Engineer: The target is the methionine–tRNA ligase of Candidatus Lokiarchaeota archaeon, possibly only one domain of it, and the binder is a nanobody. Residues are numbered straight along each chain, not by an antibody scheme.
Target sequence: MSLKTPNNPTKFNGEFNIFFCLILSMNEKKEIISYGEFLKLDIRIGLVVEAESIPKSRNLIKVMVDLGEEEPRQILAGMAQFFKPEEFVGKKVVVLTNLKPRKMMGLWSKGMILAADVGNKPYLLSLPPEVKEEVPVGSIVR
Starting nanobody: DVQLQESGGGLVQAGGSLRLSCAASGSILSFNYVGWWRQAPGKEREFVARIVLGTKILLADSVKGRFTISIDSAENTLALQMNRLKPEDTAVYYCFAYKGGKYWGQGTQVTVSS

Modelled complex:
């Protein structure tokens, strides 16, 4: 992929652009979206009320999240190789709530708990401890 | 497995108070989610209040400042203290718990007369 000077079809920085593109592919940058596309996401603060291992699964934890809804919501999280279920209970987490439900290991997952991926290890996103109790479950994240 | 039984409902005049209790088979503190829901005639069941992990309380906006939810570990009950009751609070009140599954009580009628 090469670029050229503005208003000139010839590529001006071809070799530099190729090198830059290779660096970008190593960082896996995603395509730019509009603000309107972002607004389609319903992201909220939830509280983990239960978490347990799933029989015959080495990768998934069944997490029950209170989002201020009629009942806790079931979400399957791919964190079992790094964390025990009990480490989740009582944490406030960031949840994408309007993800299309997906069935895994015979169980439905109705959302996604967001995490930072550092070297293929997920780290839960949460609130600073000093304000955690001030932010109600179900609060919008924007 | 889990059995929940509400008590304390009844008829009360507007502005009055009523205390509901929910008895559980087994320890009430063993439930990571316990709460109260209500259903008025012709309406869908709606959230009232809940306690998570024995301490984290959430109240519906419509009852904040009027209702208090608590656990009495000595009596092994979940309680809902309802003050300054309004006719709009008239409903069947249900105890709800989550522990590996959903559990509902049979309900107790609360009627608030004007």
């Amino acid at each position: 992929m090469s670029l050229k000077t503005p208003n000139n079809p010839t590529k001006f920085n071809g070799e530099f652009n190729i090198f830059f593109c290779l660096i970008l592919s190593m960082n896996e940058k995603k395509e730019i979206i509009s603000y309107g596309e972002f607004l389609k996401l319903d992201i909220r603060i939830g509280l983990v009320v239960e978490a347990e291992s799933i029989p015959k699964s080495r990768n998934l934890i069944k997490v029950m999240v209170d989002l201020g809804e009629e009942e806790p919501r079931q979400i399957l999280a791919g964190m079992a190789q790094f964390f025990k279920p009990e480490e989740f209970v009582g944490k406030k987490v960031v949840v994408l709530t309007n993800l299309k439900p997906r069935k895994m290991m015979g169980l439905w997952s109705k959302g996604m708990i967001l995490a930072a991926d550092v070297g293929n290890k997920p780290y839960l996103l949460s609130l600073p401890p000093e304000v955690k109790e001030e932010v109600p479950v179900g609060s919008i994240v924007r | 497995d889990v059995q929940l039984q509400e008590s304390g409902g009844g008829l009360v005049q507007a502005g009055g108070s009523l205390r509901l209790s929910c008895a559980a088979s087994g320890s009430i503190l063993s439930f990571n989610y316990v709460g109260w829901w209500r259903q008025a005639p012709g309406k869908e069941r709606e959230f009232v209040a809940r306690i998570v992990l024995g301490t984290k309380i959430l109240l519906a906006d419509s009852v904040k400042g009027r209702f208090t939810i608590s656990i009495d570990s000595a009596e092994n009950t979940l309680a809902l203290q309802m003050n300054r009751l309004k006719p709009e609070d008239t409903a069947v009140y249900y105890c709800f718990a989550y522990k590996g599954g959903k559990y509902w009580g049979q309900g107790t009628q609360v009627t608030v007369s004007s």
How does the starting design sit?

Analyst: All three CDRs touch the target in the predicted pose. In CDR1, the N32 side chain hydrogen-bonds to the backbone of the target's V49, and Y33 lies against P72. In CDR2, R50 forms a salt bridge with D66, V52 rests on V49, and K56 on L47. In CDR3, Y98 covers E50, M64 and P72, G100 hydrogen-bonds to E50 through its own backbone, and K102 pairs with E71. Framework residue W37 leans on E70. So the site mixes acidic residues with greasy ones. Everything here, poses and outcomes alike, is computed by models; no experiment has tested any of it.

Engineer: Take Y33→R first. In the template, Y33 in CDR1 sits against the target's P72. Assuming the Y33→R variant were built, would it beat the template at binding the target?

Analyst: Probably not; it is predicted to fall far short. The model finds no pose it trusts, so there are no new contacts to read. A likely reason is that a charged arginine is a poor replacement for an aromatic ring beside a proline.

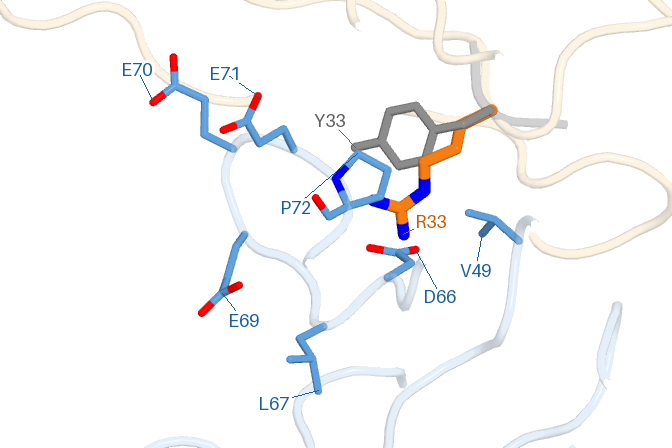
Close-up of Y33→R laid onto the earlier design's pose, with the old side chain in gray, the new one in orange and target residues including V49, D66, E70 and P72 in blue. Each close-up shows one of several predicted models, with close polar atoms joined by dashes; the description keeps to bonds found in a majority of the models.

Engineer: Next is N32→G + V52→P + K99→E. N32 bonds to the V49 backbone and packs on V49, V52 also packs on V49, and K99 in CDR3 only grazes E50. How does this variant stack up against the template on predicted binding?

Analyst: Far behind it. Again the modelled interface is not reliable enough to interpret. Glycine has no side chain to replace N32's hydrogen bond, and K99→E puts a negative charge near the target's E50, so either could plausibly hurt. With three substitutions made together, the blame can't be divided.

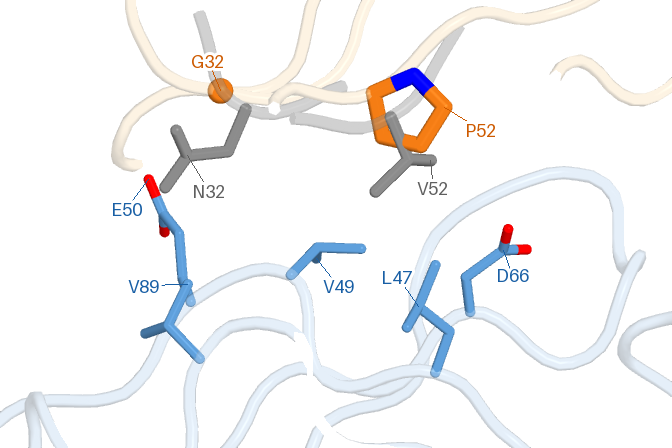
Close-up of N32→G and V52→P laid onto the earlier design's pose, with the target's L47, V49, E50, D66 and V89.

Engineer: Back to position 33, now with Y33→I. The tyrosine still sits on P72. Any predicted binding penalty from Y33→I?

Analyst: None; it's a predicted bonus, and I33 joins the template. The isoleucine touches D66 as well as P72. Around it, N32 now hydrogen-bonds to E50 and W104 reaches E70, while N32 and V52 stop packing on V49 and Y98 leaves M64. The likely reason is that a compact, greasy side chain suits the proline surface.

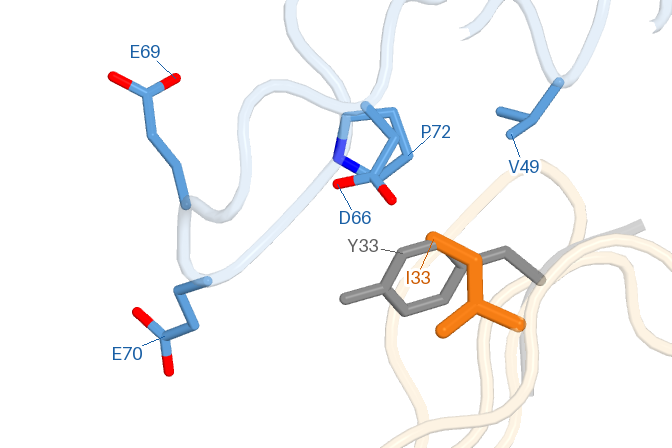
Close-up of Y33→I, with the target's V49, D66, E69, E70 and P72.

Engineer: Now R50→V in CDR2. R50 holds a salt bridge with the target's D66. Should R50→V go into the affinity-maturation round?

Analyst: No; it is predicted to undermine binding badly. No dependable pose comes out of the model. Valine carries no charge and cannot pair with D66, which probably explains much of the loss.

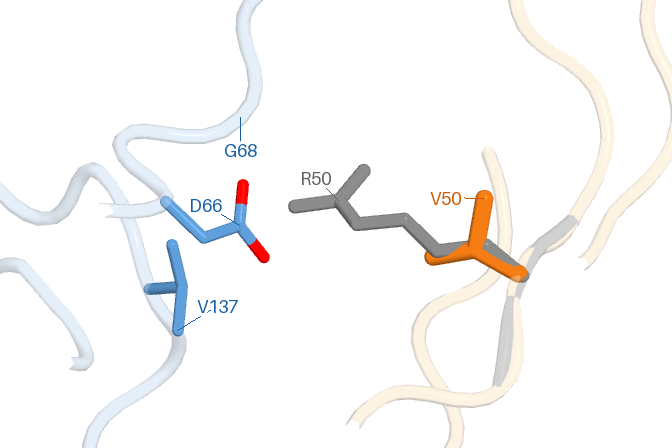
Close-up of R50→V laid onto the earlier design's pose, with the target's D66, G68 and V137.

Engineer: On to CDR3 with Y98→H. In the current template, Y98 packs on E50 and P72. Assuming the Y98→H variant were built, would it beat the template?

Analyst: Probably not; the prediction puts it behind. H98 hydrogen-bonds to E50 and still touches P72. N32 returns to V49, but K56 lets go of L47. Histidine is smaller and more polar than tyrosine, so it probably offers less greasy surface here.

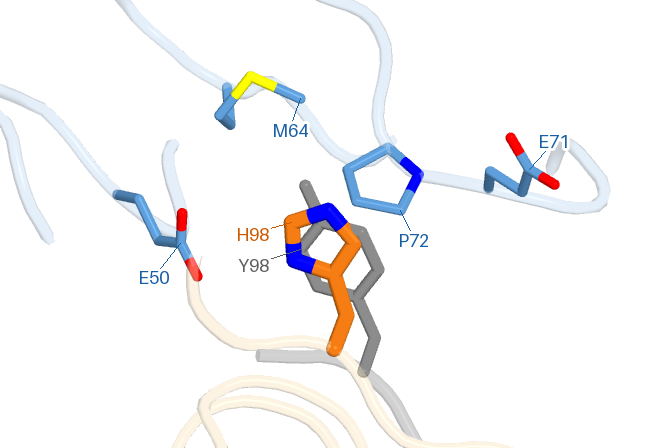
Close-up of Y98→H, with the target's E50, M64, E71 and P72.

Engineer: Two positions earlier in CDR3 is F96→Y. F96 makes only slight contact with E70. How does the F96→Y variant stack up on predicted binding?

Analyst: Ahead of the template, so Y96 is carried forward alongside I33. The tyrosine side chain hydrogen-bonds to the backbone of E70, and K102 now packs on E70 too. The added hydroxyl likely helps by giving an aromatic residue a polar partner.

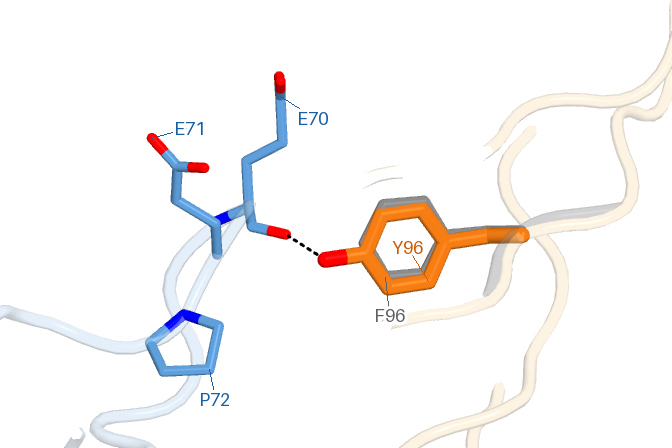
Close-up of F96→Y, with the target's E70, E71 and P72.

Engineer: Position 50 again, this time R50→H. The arginine has its salt bridge with D66. Any predicted binding penalty from R50→H?

Analyst: Yes, a penalty, so R50 stays. H50 keeps a hydrogen bond to D66, N32 bonds to the V49 backbone, and Y98 gains a hydrogen bond to E50. On paper those contacts look good, and they don't explain the drop.

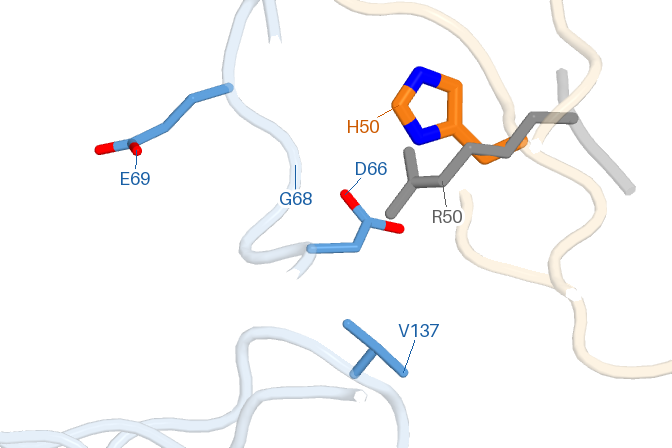
Close-up of R50→H, with the target's D66, G68, E69 and V137.

Engineer: Then Y98→K. Y98 still packs on E50 and P72. Should Y98→K go into the affinity-maturation round?

Analyst: No; the model expects it to undermine binding severely. K98 forms a salt bridge with E50 but no longer touches P72. W37 leaves E70, Y96 loses its hydrogen bond there, and V52 trades L47 for V49. F47 does reach E70, but K56 ends up near the target's K92, a like charge. The new charge pair probably doesn't make up for the lost aromatic surface.

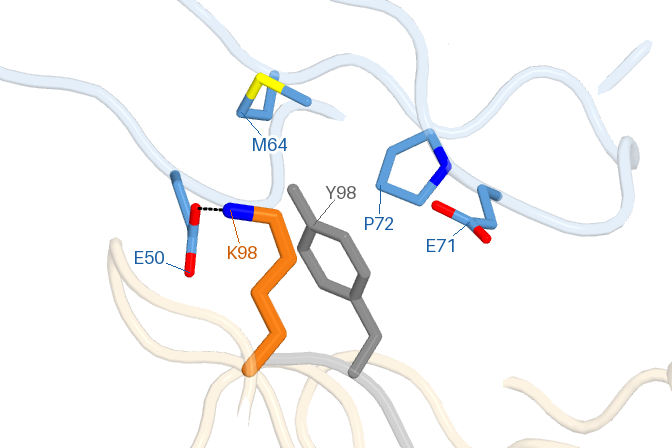
Close-up of Y98→K, with the target's E50, M64, E71 and P72.

Engineer: Another group: N32→R + I33→A + L58→I. N32 hydrogen-bonds to E50, I33 packs on V49 and P72, and L58 in CDR2 just brushes P136. Assuming this variant were built, would it beat the template?

Analyst: Most likely not; it is predicted to do far worse, and its pose can't be trusted. Alanine is smaller than isoleucine and would offer less greasy contact, which may contribute. The three changes can't be separated.

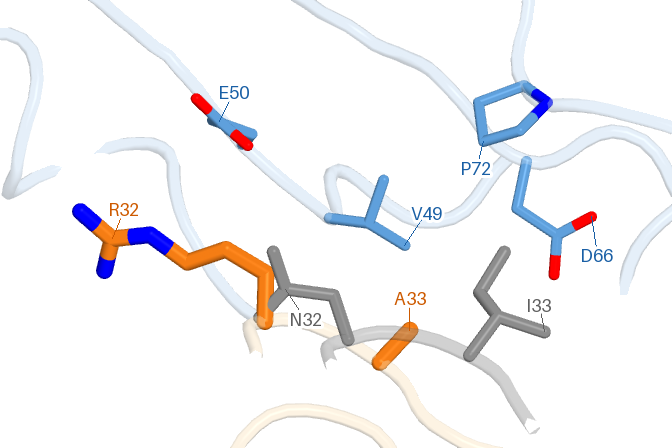
Close-up of N32→R and I33→A, with the target's V49, E50, D66 and P72.

Engineer: In CDR2, V52→L. V52 packs on L47 in the template. How does the V52→L variant stack up on predicted binding?

Analyst: Far behind. The model offers no credible placement for it. Leucine is as greasy as valine but larger, so the extra bulk may be the problem.

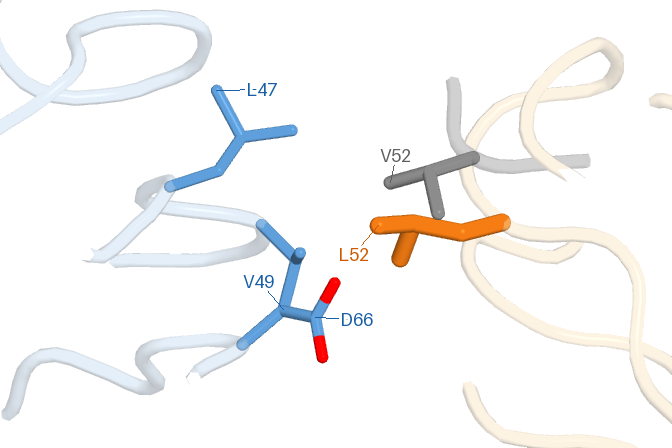
Close-up of V52→L, with the target's L47, V49 and D66.

Engineer: Now V52→A + Y98→W + G100→K. V52 packs on L47, Y98 covers E50 and P72, and G100 hydrogen-bonds to E50 through its backbone. Any predicted binding penalty from the three?

Analyst: None; together they are a predicted bonus, and all three enter the template. A52 only skims L47 and V49. W98 covers E50, M64 and P72. K100 packs on E50 and forms salt bridges with E50 and E52, replacing the glycine's backbone bond. N32 switches its hydrogen bond from E50 to the V49 backbone. The larger aromatic and the new positive charge both suit this greasy, acidic patch, though no single substitution can claim the gain.

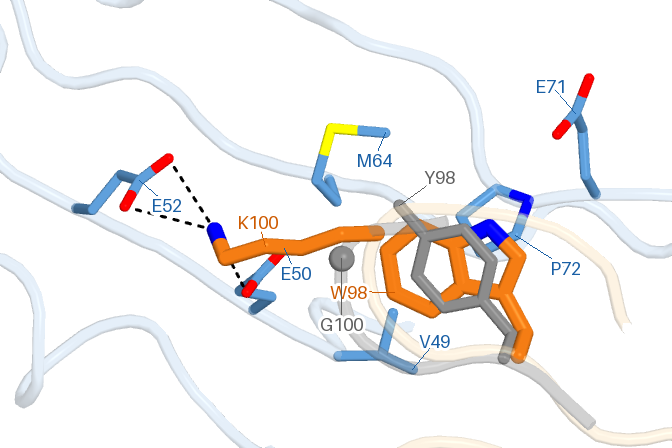
Close-up of Y98→W and G100→K, with the target's V49, E50, E52, M64, E71 and P72.

Engineer: From there, A52→R + L53→V + Y96→S. A52 touches little, L53 packs on V49 and V89, and Y96 bonds to the E70 backbone. Should this set go into the affinity-maturation round?

Analyst: No; it is predicted to undermine binding heavily. The whole pose shifts. R52 packs on L47, but V53 and S96 hold nothing steadily. N32 packs on V49, F47 reaches E70, and R50 bonds to the E69 backbone, while I33 leaves V49, W37 leaves E70 and K56 leaves L47. Smaller side chains at 53 and 96 probably cost contact, but the shares can't be told apart.

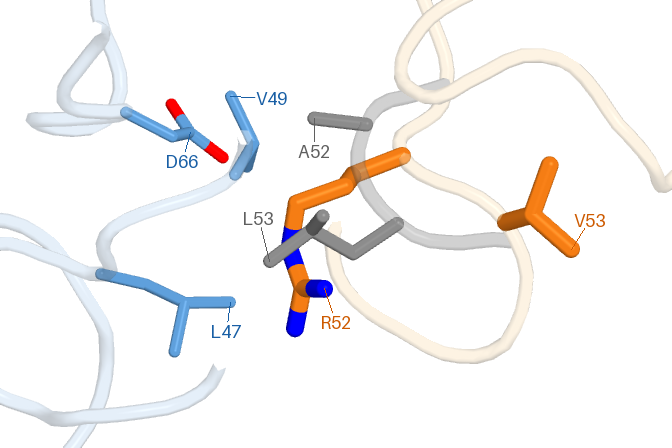
Close-up of A52→R and L53→V, with the old binder laid onto the new pose and the target's L47, V49 and D66.

Engineer: Position 32 alone: N32→L. The asparagine side chain bonds to the V49 backbone. Assuming the N32→L variant were built, would it beat the template?

Analyst: Probably not; the prediction has them about even, so N32 stays. L32 packs on E50 instead, and W98 gives up its own contact with E50. Greasy contact may roughly offset the lost hydrogen bond.

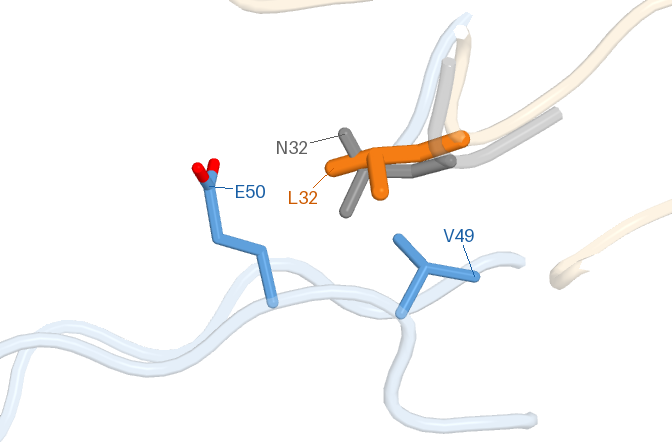
Close-up of N32→L, with the target's V49 and E50.

Engineer: R50→H again, now with A52, W98 and K100 in place. R50 still pairs with D66. How does this variant stack up on predicted binding?

Analyst: Ahead this time, so H50 is carried forward. It again hydrogen-bonds to D66 in place of the salt bridge. The contact at position 50 is the same as before, so the changed surroundings presumably matter, but the contacts don't show how.

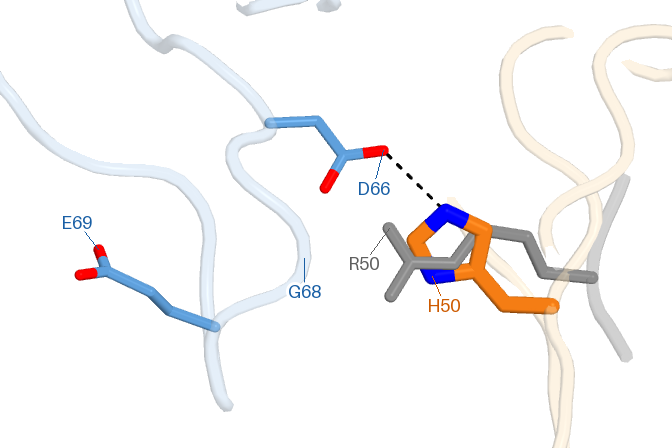
Close-up of R50→H, with the target's D66, G68 and E69.

Engineer: Next, F31→I + K56→F. F31 in CDR1 has no steady contact, while K56 packs on L47 and forms a salt bridge with E133. Any predicted binding penalty?

Analyst: None; the pair is a predicted bonus, and both stay in. I31 still touches nothing steadily. F56 packs on L47 and K92, while W37 drops its contact with E69. An aromatic ring likely suits L47 better than a charged lysine does, but the two changes weren't modelled apart.

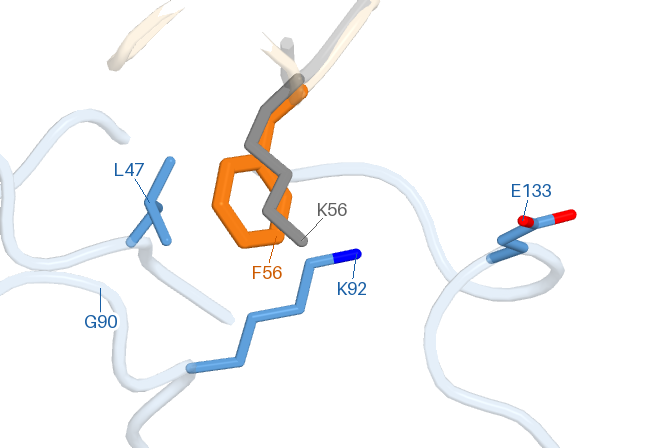
Close-up of K56→F, with the target's L47, G90, K92 and E133.

Engineer: And L53→F, where L53 packs on V49 and V89. Should it go into the affinity-maturation round?

Analyst: No; it is predicted to weaken binding. F53 spreads over L47, V48's neighbor V49, V89 and G90, T55 meets E133, and F56 meets K132 and E133. More contact comes with a worse prediction, and the contacts don't say why.

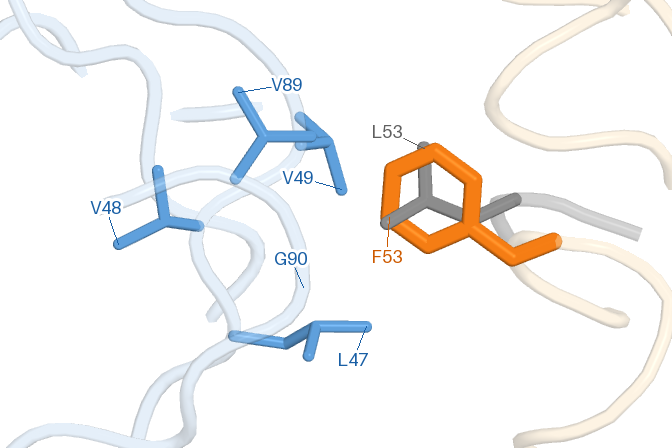
Close-up of L53→F, with the target's L47, V48, V49, V89 and G90.

Engineer: So which design ends up on top?

Analyst: The template carrying F31→I, Y33→I, R50→H, V52→A, K56→F, F96→Y, Y98→W and G100→K. It is predicted to bind far better than the starting design, with a confident modelled interface.
Final nanobody: DVQLQESGGGLVQAGGSLRLSCAASGSILSINIVGWWRQAPGKEREFVAHIALGTFILLADSVKGRFTISIDSAENTLALQMNRLKPEDTAVYYCYAWKKGKYWGQGTQVTVSS

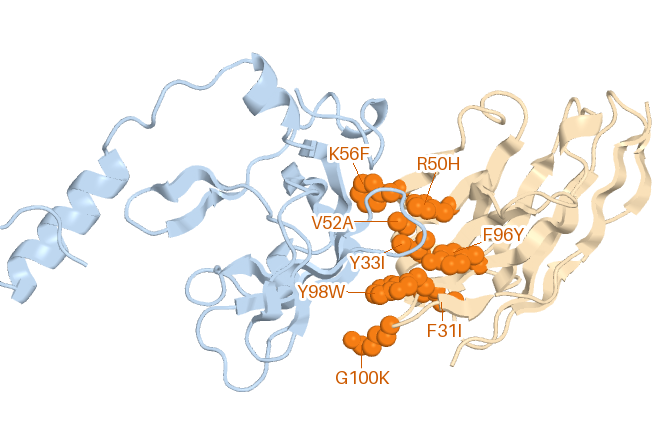
The whole final complex, with the target in pale blue, the binder in pale orange and the side chains that differ from the start as orange spheres.

Engineer: What does this target want from a binder?

Analyst: The predictions favor greasy and aromatic side chains set among a few well-placed polar or positive ones. At 33, isoleucine suits P72 and V49; arginine is strongly disfavored. At 98, a large aromatic over E50, M64 and P72 looks best; histidine and lysine both lose ground, though tryptophan was only modelled alongside other changes. At 96, tyrosine's bond to the E70 backbone is favored.

The target's acidic residues call for partners. Position 50 needs a side chain that can engage D66: valine fails, and histidine overtakes arginine only in the later template. Lysine at 100, facing E50 and E52, looks useful but arrived in a group. K102, beside E70 and E71, was never varied.

In CDR2, leucine at 52 is best avoided and alanine is tolerated within a winning group. Leucine at 53 is worth keeping, since phenylalanine does worse and valine appeared only in a losing group. Phenylalanine at 56 looks good against L47 and K92, with the credit shared with F31→I. Position 32 accepts asparagine or leucine about equally. Above all, a new contact is no guarantee of a gain: Y98→K and L53→F both add some and are still predicted to bind worse.